Biochemist: The target is a DUF982 domain-containing protein: MAEHAIHPPIHLVTHPDEPIRSLEAAAKVIRRHAGELPRPQRAGLLQQLKHASTLQEAEAAGNAFRAWAEAQGLLLVPPEDGKRA

The starting nanobody, numbered sequentially along its chain, is: QVQLVESGGGLVQPGGSLRLSCAASGSISDFNLMGWYRQAPGKQRELVAHILSTGFPGYADSVKGRFTISRDNAKNTVYLQMNSLKPEDTAVYYCNEYQFTRLGGGRRYRLIRTSWGQGTQVTVSS

Co-folded model of the target and the binder:
């Protein structure tokens, strides 16, 4: 699988133990909650996540997912250990 | 401190139905994630379904369309309606809760507590 990473990882209240580190993981989040999303919004974001092929497209897809998560009120603060060198 | 008590497990034939309940008591936050995990013998514990206190249910692919999670916030209780049960659904089902506190005026949260129930056995067998 071409690793279209999400960096930094996205922390979600729906996945407290499992930060979202890739576009594939982000797509799984959308599918897991698909019944709660209007079909056009879900389809558009899933298509963007699935079809990103360049680094620019992957970055844009990750940003779209983060914006979606923020709009849903799903963002979780990373654990306190993130300041180490 | 939060206590989680599961109930509703049992023995049922393939195609049957069961309804699990999980009542939470103790220091309950206004915003939490409650859900069900299951573990069959020799397998790793896996998510079945979960739901935030604001709604927003999520399901594992293996149970979509057959299981429905819901909650009654006044009773701090989450329910799992399990229909069209298969032998593969046989497992100990554990209720769990993640509690969050809201940070400042933003829409960000911090995890403050994780709790697990002791489990209830579901067996799907002829």
């Amino acid at each position: 699988m071409a690793e279209h990473a999400i960096h930094p990882p996205i922390h979600l209240v729906t996945h407290p133990d499992e930060p979202i580190r890739s576009l594939e993981a982000a797509a799984k989040v959308i599918r897991r909650h698909a019944g709660e999303l209007p079909r056009p919004q879900r389809a558009g974001l899933l298509q963007q996540l699935k079809h990103a092929s360049t680094l620019q497209e992957a970055e844009a897809a990750g940003n779209a997912f983060r914006a979606w998560a923020e709009a849903q009120g799903l963002l979780l603060v990373p654990p306190e250990d993130g300041k180490r060198a | 401190q939060v206590q989680l008590v599961e109930s509703g497990g049992g023995l049922v034939q393939p195609g049957g139905s069961l309804r699990l309940s999980c009542a939470a008591s103790g220091s309950i936050s206004d915003f939490n994630l409650m859900g069900w995990y299951r573990q069959a013998p020799g397998k790793q514990r896996e998510l079945v379904a979960h739901i935030l206190s604001t709604g927003f249910p999520g399901y594992a692919d293996s149970v979509k369309g057959r299981f429905t999670i819901s909650r009654d916030n006044a009773k701090n209780t989450v329910y799992l309606q399990m229909n069209s049960l298969k032998p593969e659904d046989t497992a100990v089902y554990y209720c769990n809760e993640y509690q969050f506190t809201r940070l400042g005026g933003g829409r960000r949260y911090r995890l403050i507590r994780t709790s697990w129930g002791q489990g209830t056995q579901v067996t799907v067998s002829s």

Structural biologist: All the structures and binding outcomes we discuss are computed predictions, not measurements.

Biochemist: With the starting design as the template, is there any binding benefit from F100A?

Structural biologist: None, it's a predicted liability, so the template stays. F100, in the binder's CDR3, rests against target V13, P16 and L76, whereas alanine makes no lasting contact. Binder L33 and Y98 also lose some packing. That nonpolar patch probably needs a larger side chain to cover it.

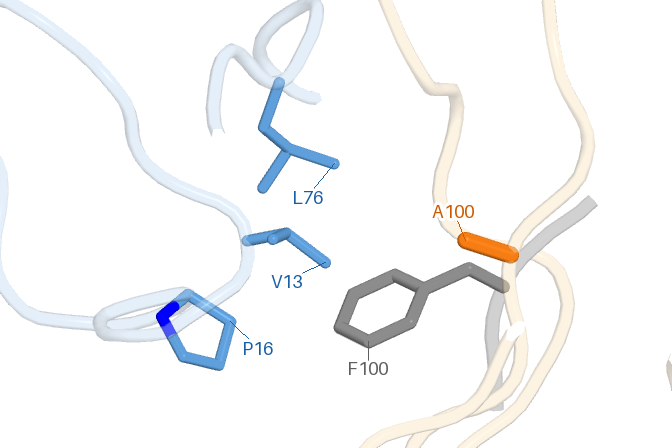
F100A beside target V13, P16 and L76, with the old side chain gray, the new one orange and target residues blue. Each close-up shows one of several predicted models, with close polar atoms joined by dashes; the text follows the consensus of the predictions, so the two can differ.

Biochemist: Does the T114D candidate outperform the template at binding?

Structural biologist: Yes, it's predicted to, and it becomes the template. Neither threonine nor aspartate at this CDR3 position holds a steady contact with the target, so the contacts don't explain the gain.

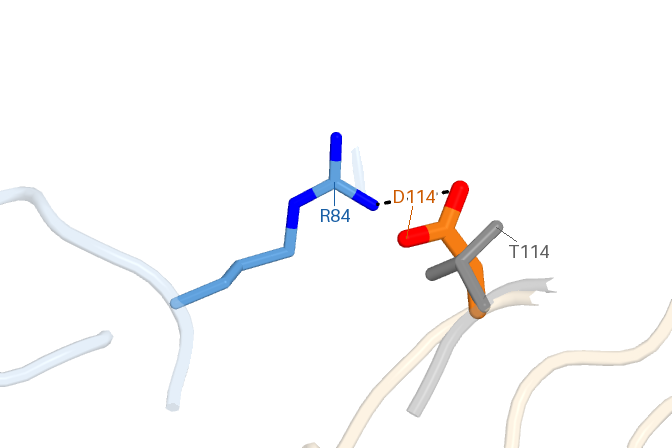
T114D, shown with target R84.

Biochemist: Does Y109L + D114G strengthen or weaken the complex?

Structural biologist: Neither, in the prediction, and the template stays. In CDR3, leucine keeps the tyrosine's packing against target V13 and its backbone hydrogen bond with V77, though the one with L75 goes. Binder position 114 still has no steady partner. The aromatic ring at 109 seems dispensable in this pairing.

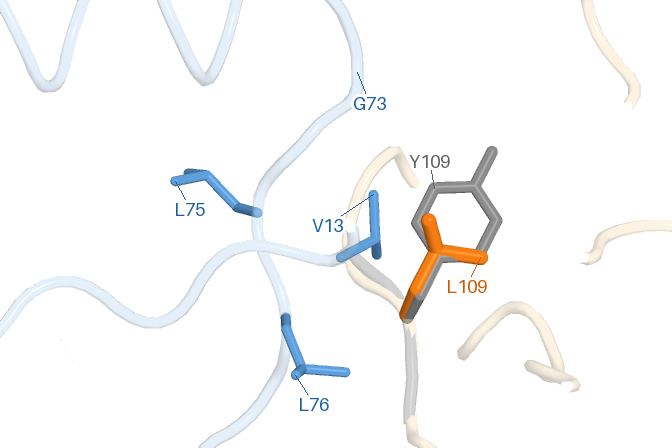
Y109L with target V13, G73, L75 and L76.

Biochemist: Is binding preserved, improved or reduced following F31Y + G58N?

Structural biologist: Predicted binding is reduced, so both edits are dropped. In CDR1, Y31 still meets target V13 and adds a hydrogen bond to the G73 backbone. In CDR2, N58 only grazes the target, but binder L47 loses target R32, and binder H50 loses its packing on T14 and hydrogen bond to H33. Those losses may outweigh the new polar contacts, though neither edit is tested alone.

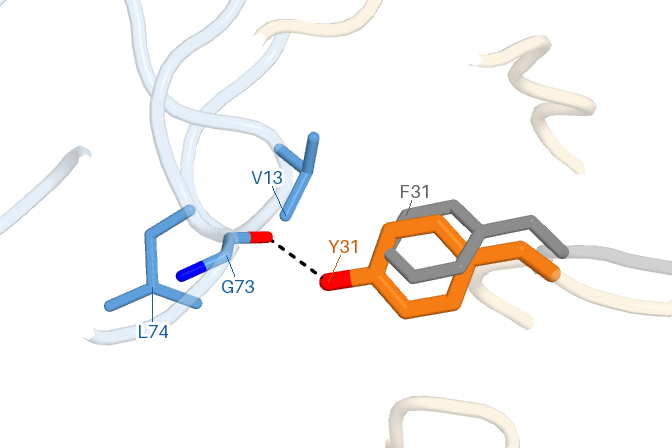
F31Y with target V13, G73 and L74.

Biochemist: Does F31L + R107Q make the association less stable?

Structural biologist: No, the modelled association becomes more stable, and both edits join the template. Leucine packs against target V13 as phenylalanine does, so that contact needs no ring. In CDR3, glutamine removes a positive charge from a position that merely brushes target E70 and L75. Neither change clearly accounts for the gain.

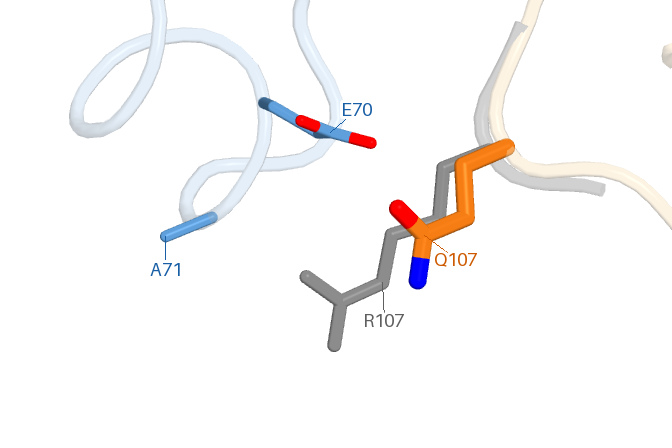
R107Q with target E70 and A71.

Biochemist: Any binding benefit from H50Q + F56L?

Structural biologist: None, it's a large predicted liability and is discarded. Both sit in CDR2. Binder F56 lies against target T14, H33, E36, W68 and L74, while leucine reaches only H33. Binder Q50 trades histidine's hydrogen bond to target H33 for bonds to R32 and the T14 backbone. Losing the ring's broad packing is a plausible cause, but either edit could contribute.

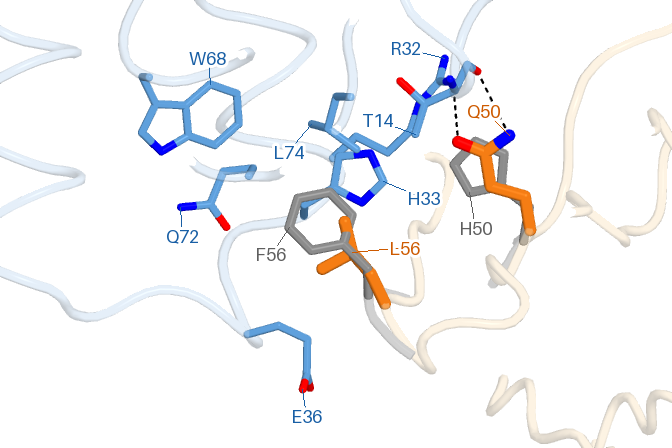
H50Q + F56L with target T14, R32, H33, E36, W68 and L74.

Biochemist: Does P57Q + L111Y outperform the template?

Structural biologist: Yes, it's expected to bind better, and it becomes the template. In CDR2, proline's packing against target E36 gives way to a hydrogen bond from the Q57 backbone. Proline lacks an amide hydrogen, so replacing it may be what permits that bond. In CDR3, position 111 only skims target L76 either way. The gain belongs to the pair.

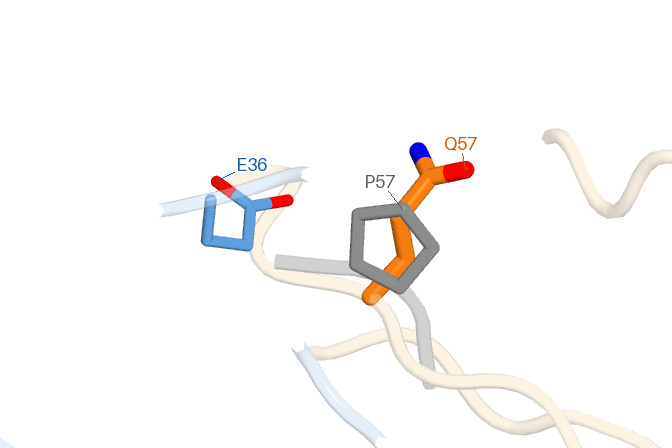
P57Q with target E36.

Biochemist: Does Y59Q + Q107N strengthen or weaken the complex?

Structural biologist: It's predicted to do neither, so the template stands. Binder position 59, in CDR2, bonds to target R32 backbone to backbone, which glutamine can do as well as tyrosine. Binder N107 adds a hydrogen bond to the target's E70 backbone, with no net gain for the pair.

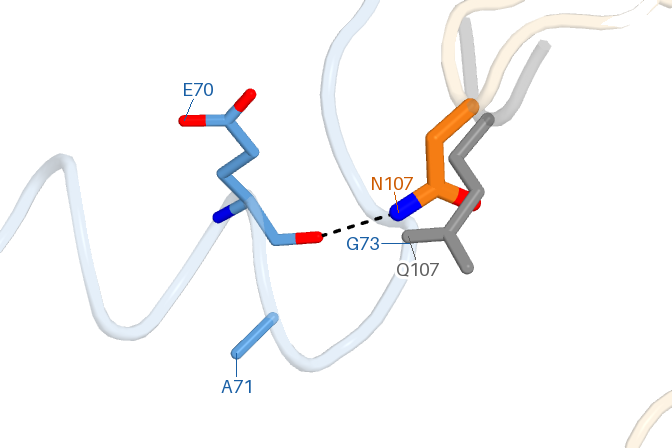
Q107N with target E70, A71 and G73.

Biochemist: Is binding preserved, improved or reduced following G55K?

Structural biologist: Sharply reduced in the prediction, so glycine stays. Either residue at this CDR2 position only grazes target E36, but binder L31 loses its contact with target V13. The local contacts explain little. Glycine may allow a loop shape that other residues strain.

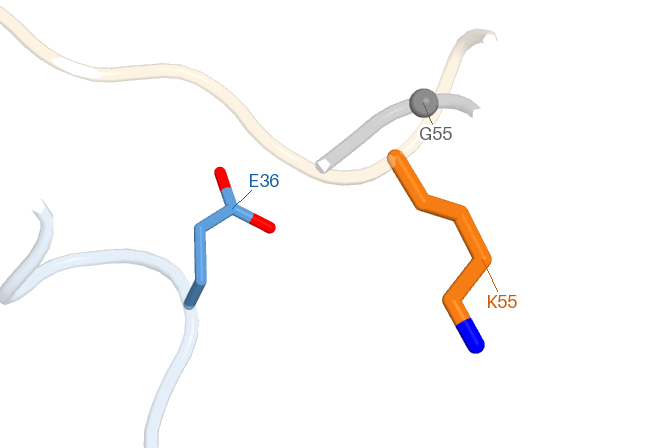
G55K with target E36.

Biochemist: Does G58W + F100Y make the association less stable?

Structural biologist: Yes, much less stable as modelled, and neither edit is kept. Binder W58 presses against target H15, K28, V29 and R32, yet binder L47 and H50 lose the same contacts as in the G58N candidate. Binder Y100 gains a hydrogen bond to the target's V13 backbone but loses P16. Bulk at 58 may displace its neighbors, although the tyrosine could also cost something.

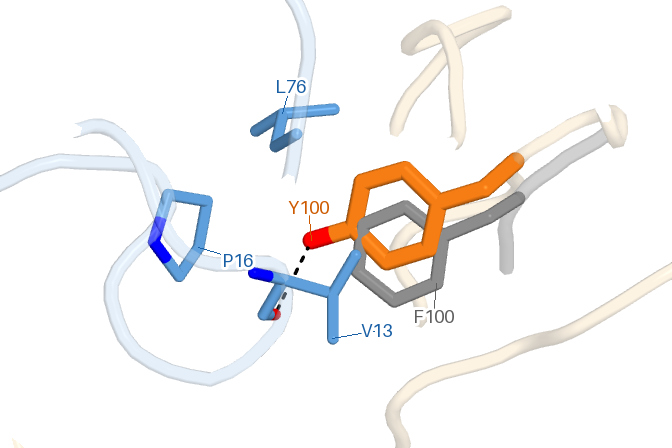
F100Y with target V13, P16 and L76.

Biochemist: Any binding benefit from L103I?

Structural biologist: No predicted benefit and no harm, so the template keeps leucine. Both isomers pack against target V77 from CDR3, as suits their similar nonpolar chemistry. A salt bridge appears between binder D114 and target R84 without changing the outcome.

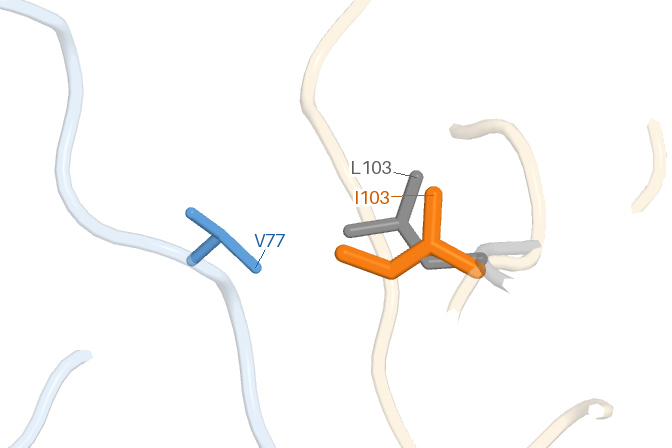
L103I with target V77.

Biochemist: Does L31I + F100W outperform the template?

Structural biologist: No, its predicted binding falls far short, and it's set aside. Binder I31 loses leucine's hold on target V13, perhaps because isoleucine branches closer to the backbone. Binder W100 still covers target V13, P16 and L76, but binder Y98 stops packing against target D17. The larger ring may crowd the site, though the two effects can't be separated.

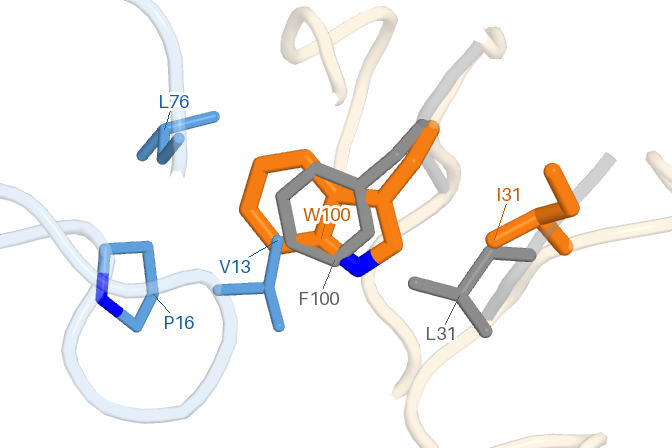
L31I + F100W with target V13, P16 and L76.

Biochemist: Does G58A + Q107Y strengthen or weaken the complex?

Structural biologist: It greatly weakens the predicted complex, so the template stays. Binder Y107 remains at the fringe. Binder A58 now touches target R32, while binder L47 loses R32 and binder H50 loses its packing and hydrogen bond with target H33. New contacts with target A34 don't rescue the pair. The recurring losses suggest that even a methyl group at 58 is too much.

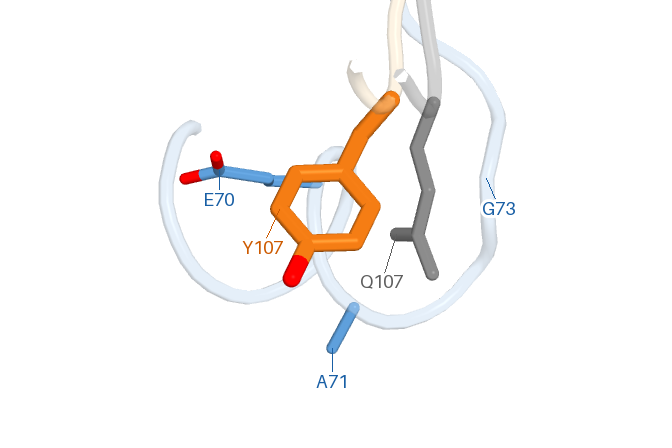
Q107Y with target E70, A71 and G73.

Biochemist: Is binding preserved, improved or reduced following F56K + G58R?

Structural biologist: Computed binding is greatly reduced, and both edits are dropped. Of the phenylalanine's target partners, K56 keeps only L74. Binder R58 makes hydrogen bonds to target T14 and H15 and a salt bridge with E18, yet binder L47 and H50 lose contacts again. The new polar bonds apparently can't replace the original fit.

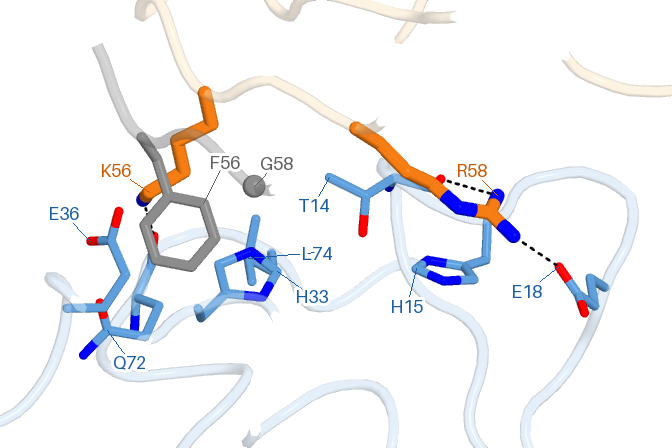
F56K + G58R with target T14, H15, E18, H33, E36 and L74.

Biochemist: Does F100Q + Y109W make the association less stable?

Structural biologist: Yes, it's predicted to be far less stable, so it isn't carried forward. This candidate can't be placed reliably on the target, leaving its contacts unknown. In the template, both residues pack against target V13. Polar glutamine plausibly suits that nonpolar patch poorly, but tryptophan may share the blame.

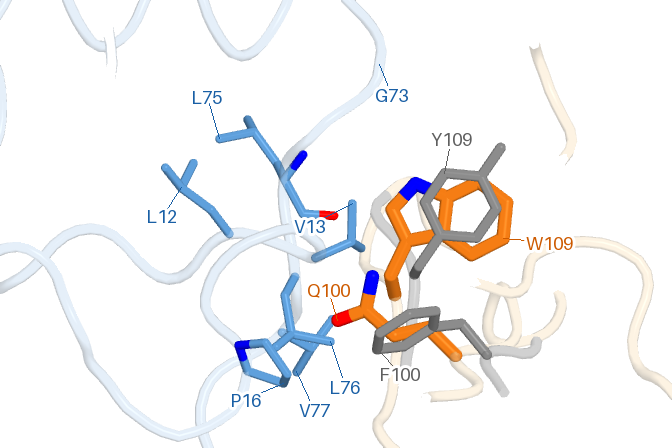
F100Q + Y109W laid onto the template's pose, with target V13, P16, L75, L76 and V77.

Biochemist: Any binding benefit from G55L + R108N?

Structural biologist: None, it's a heavy predicted liability, and the template stands. In CDR3, asparagine removes a positive charge near target R66, which ought to ease repulsion. But L55 only brushes target E36, while binder F56 loses target T14 and H33, and binder L31 again loses target V13. Together with G55K, this suggests the loop depends on glycine.

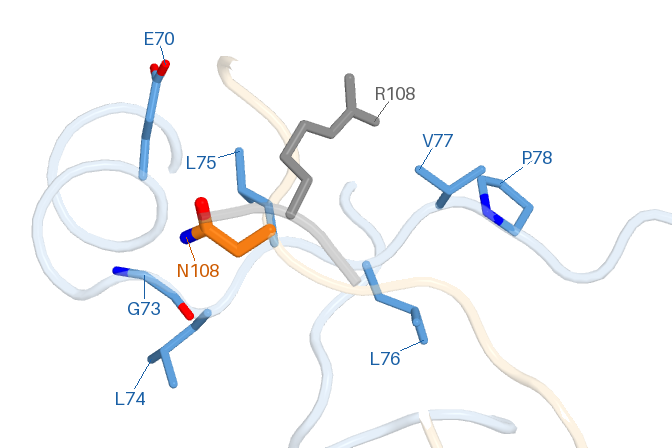
R108N with target E70, L75, L76 and V77.

Biochemist: Does L103R + R108T outperform the template?

Structural biologist: No, they're predicted to bind alike, so the template stays. Binder R103 still lies against target V77, presumably using its hydrocarbon stem. Binder T108 sheds the like charge near target R66 and packs against L76 and V77. Either both positions are tolerant or the effects cancel.

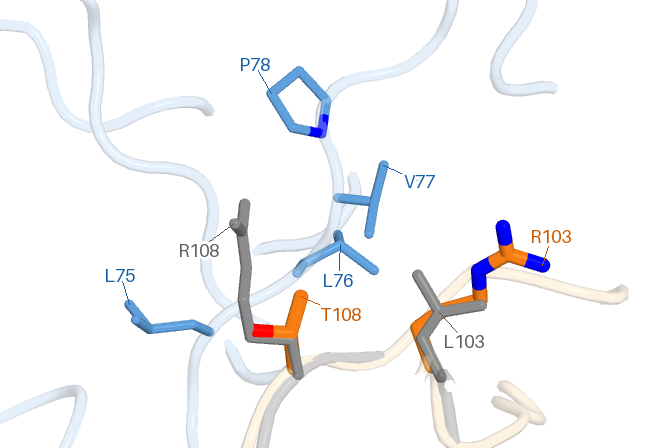
L103R + R108T with target L75, L76, V77 and P78.

Biochemist: Does F56T strengthen or weaken the complex?

Structural biologist: It weakens the modelled complex severely, so phenylalanine stays. The ring spans target T14, H33, E36, W68, Q72 and L74, whereas threonine packs and hydrogen-bonds with E36 alone. As a single edit, this is the clearest sign that the site favors a broad nonpolar surface over a small polar group.

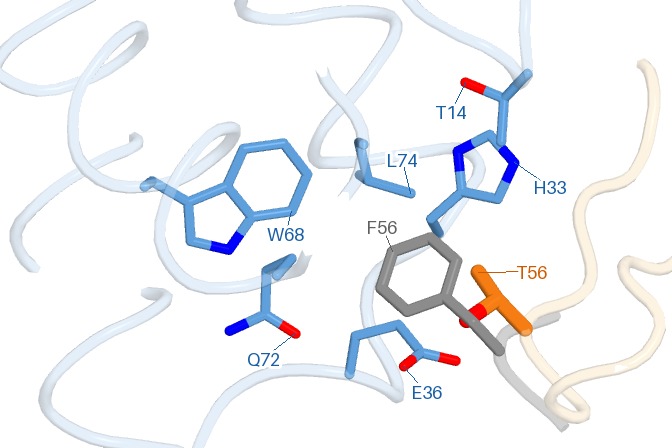
F56T with target T14, H33, E36, W68, Q72 and L74.

Biochemist: Which design comes out best overall?

Structural biologist: The one carrying F31L + P57Q + R107Q + L111Y + T114D. It's predicted to bind far better than the start, with a confidently modelled interface. Its sequence is: QVQLVESGGGLVQPGGSLRLSCAASGSISDLNLMGWYRQAPGKQRELVAHILSTGFQGYADSVKGRFTISRDNAKNTVYLQMNSLKPEDTAVYYCNEYQFTRLGGGQRYRYIRDSWGQGTQVTVSS

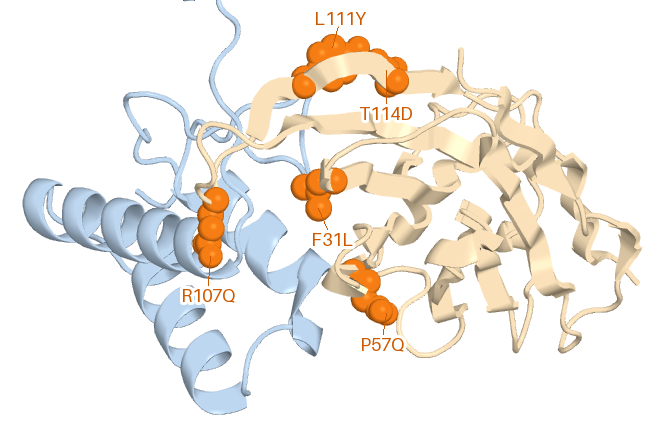
The whole final complex, with the target pale blue, the binder pale orange and side chains that differ from the start as orange spheres.

Biochemist: So what does this target want from a binder?

Structural biologist: The predictions favor phenylalanine at binder position 56, against the target surface around H33, W68 and L74, and at 100, over target V13, P16 and L76. Every candidate replacing either fares worse, even with another aromatic at 100, though only F56T and F100A are tested alone. The favored design also has L31 on target V13, L47 on target R32, H50 bonded to target H33 and Y98 bonded to target D17.

Backbone hydrogen bonds join binder 57 to target E36, binder 59 to target R32, and binder 109 to target L75 and V77. Side chains look more negotiable at binder 59, 103, 107 and 108, and leucine seems tolerated at 109.

The predictions also favor keeping glycine at binder 55 and 58, although the evidence at 58 comes entirely from paired edits. They argue against adding side chains there, and against trading the aromatic packing for extra hydrogen bonds or salt bridges.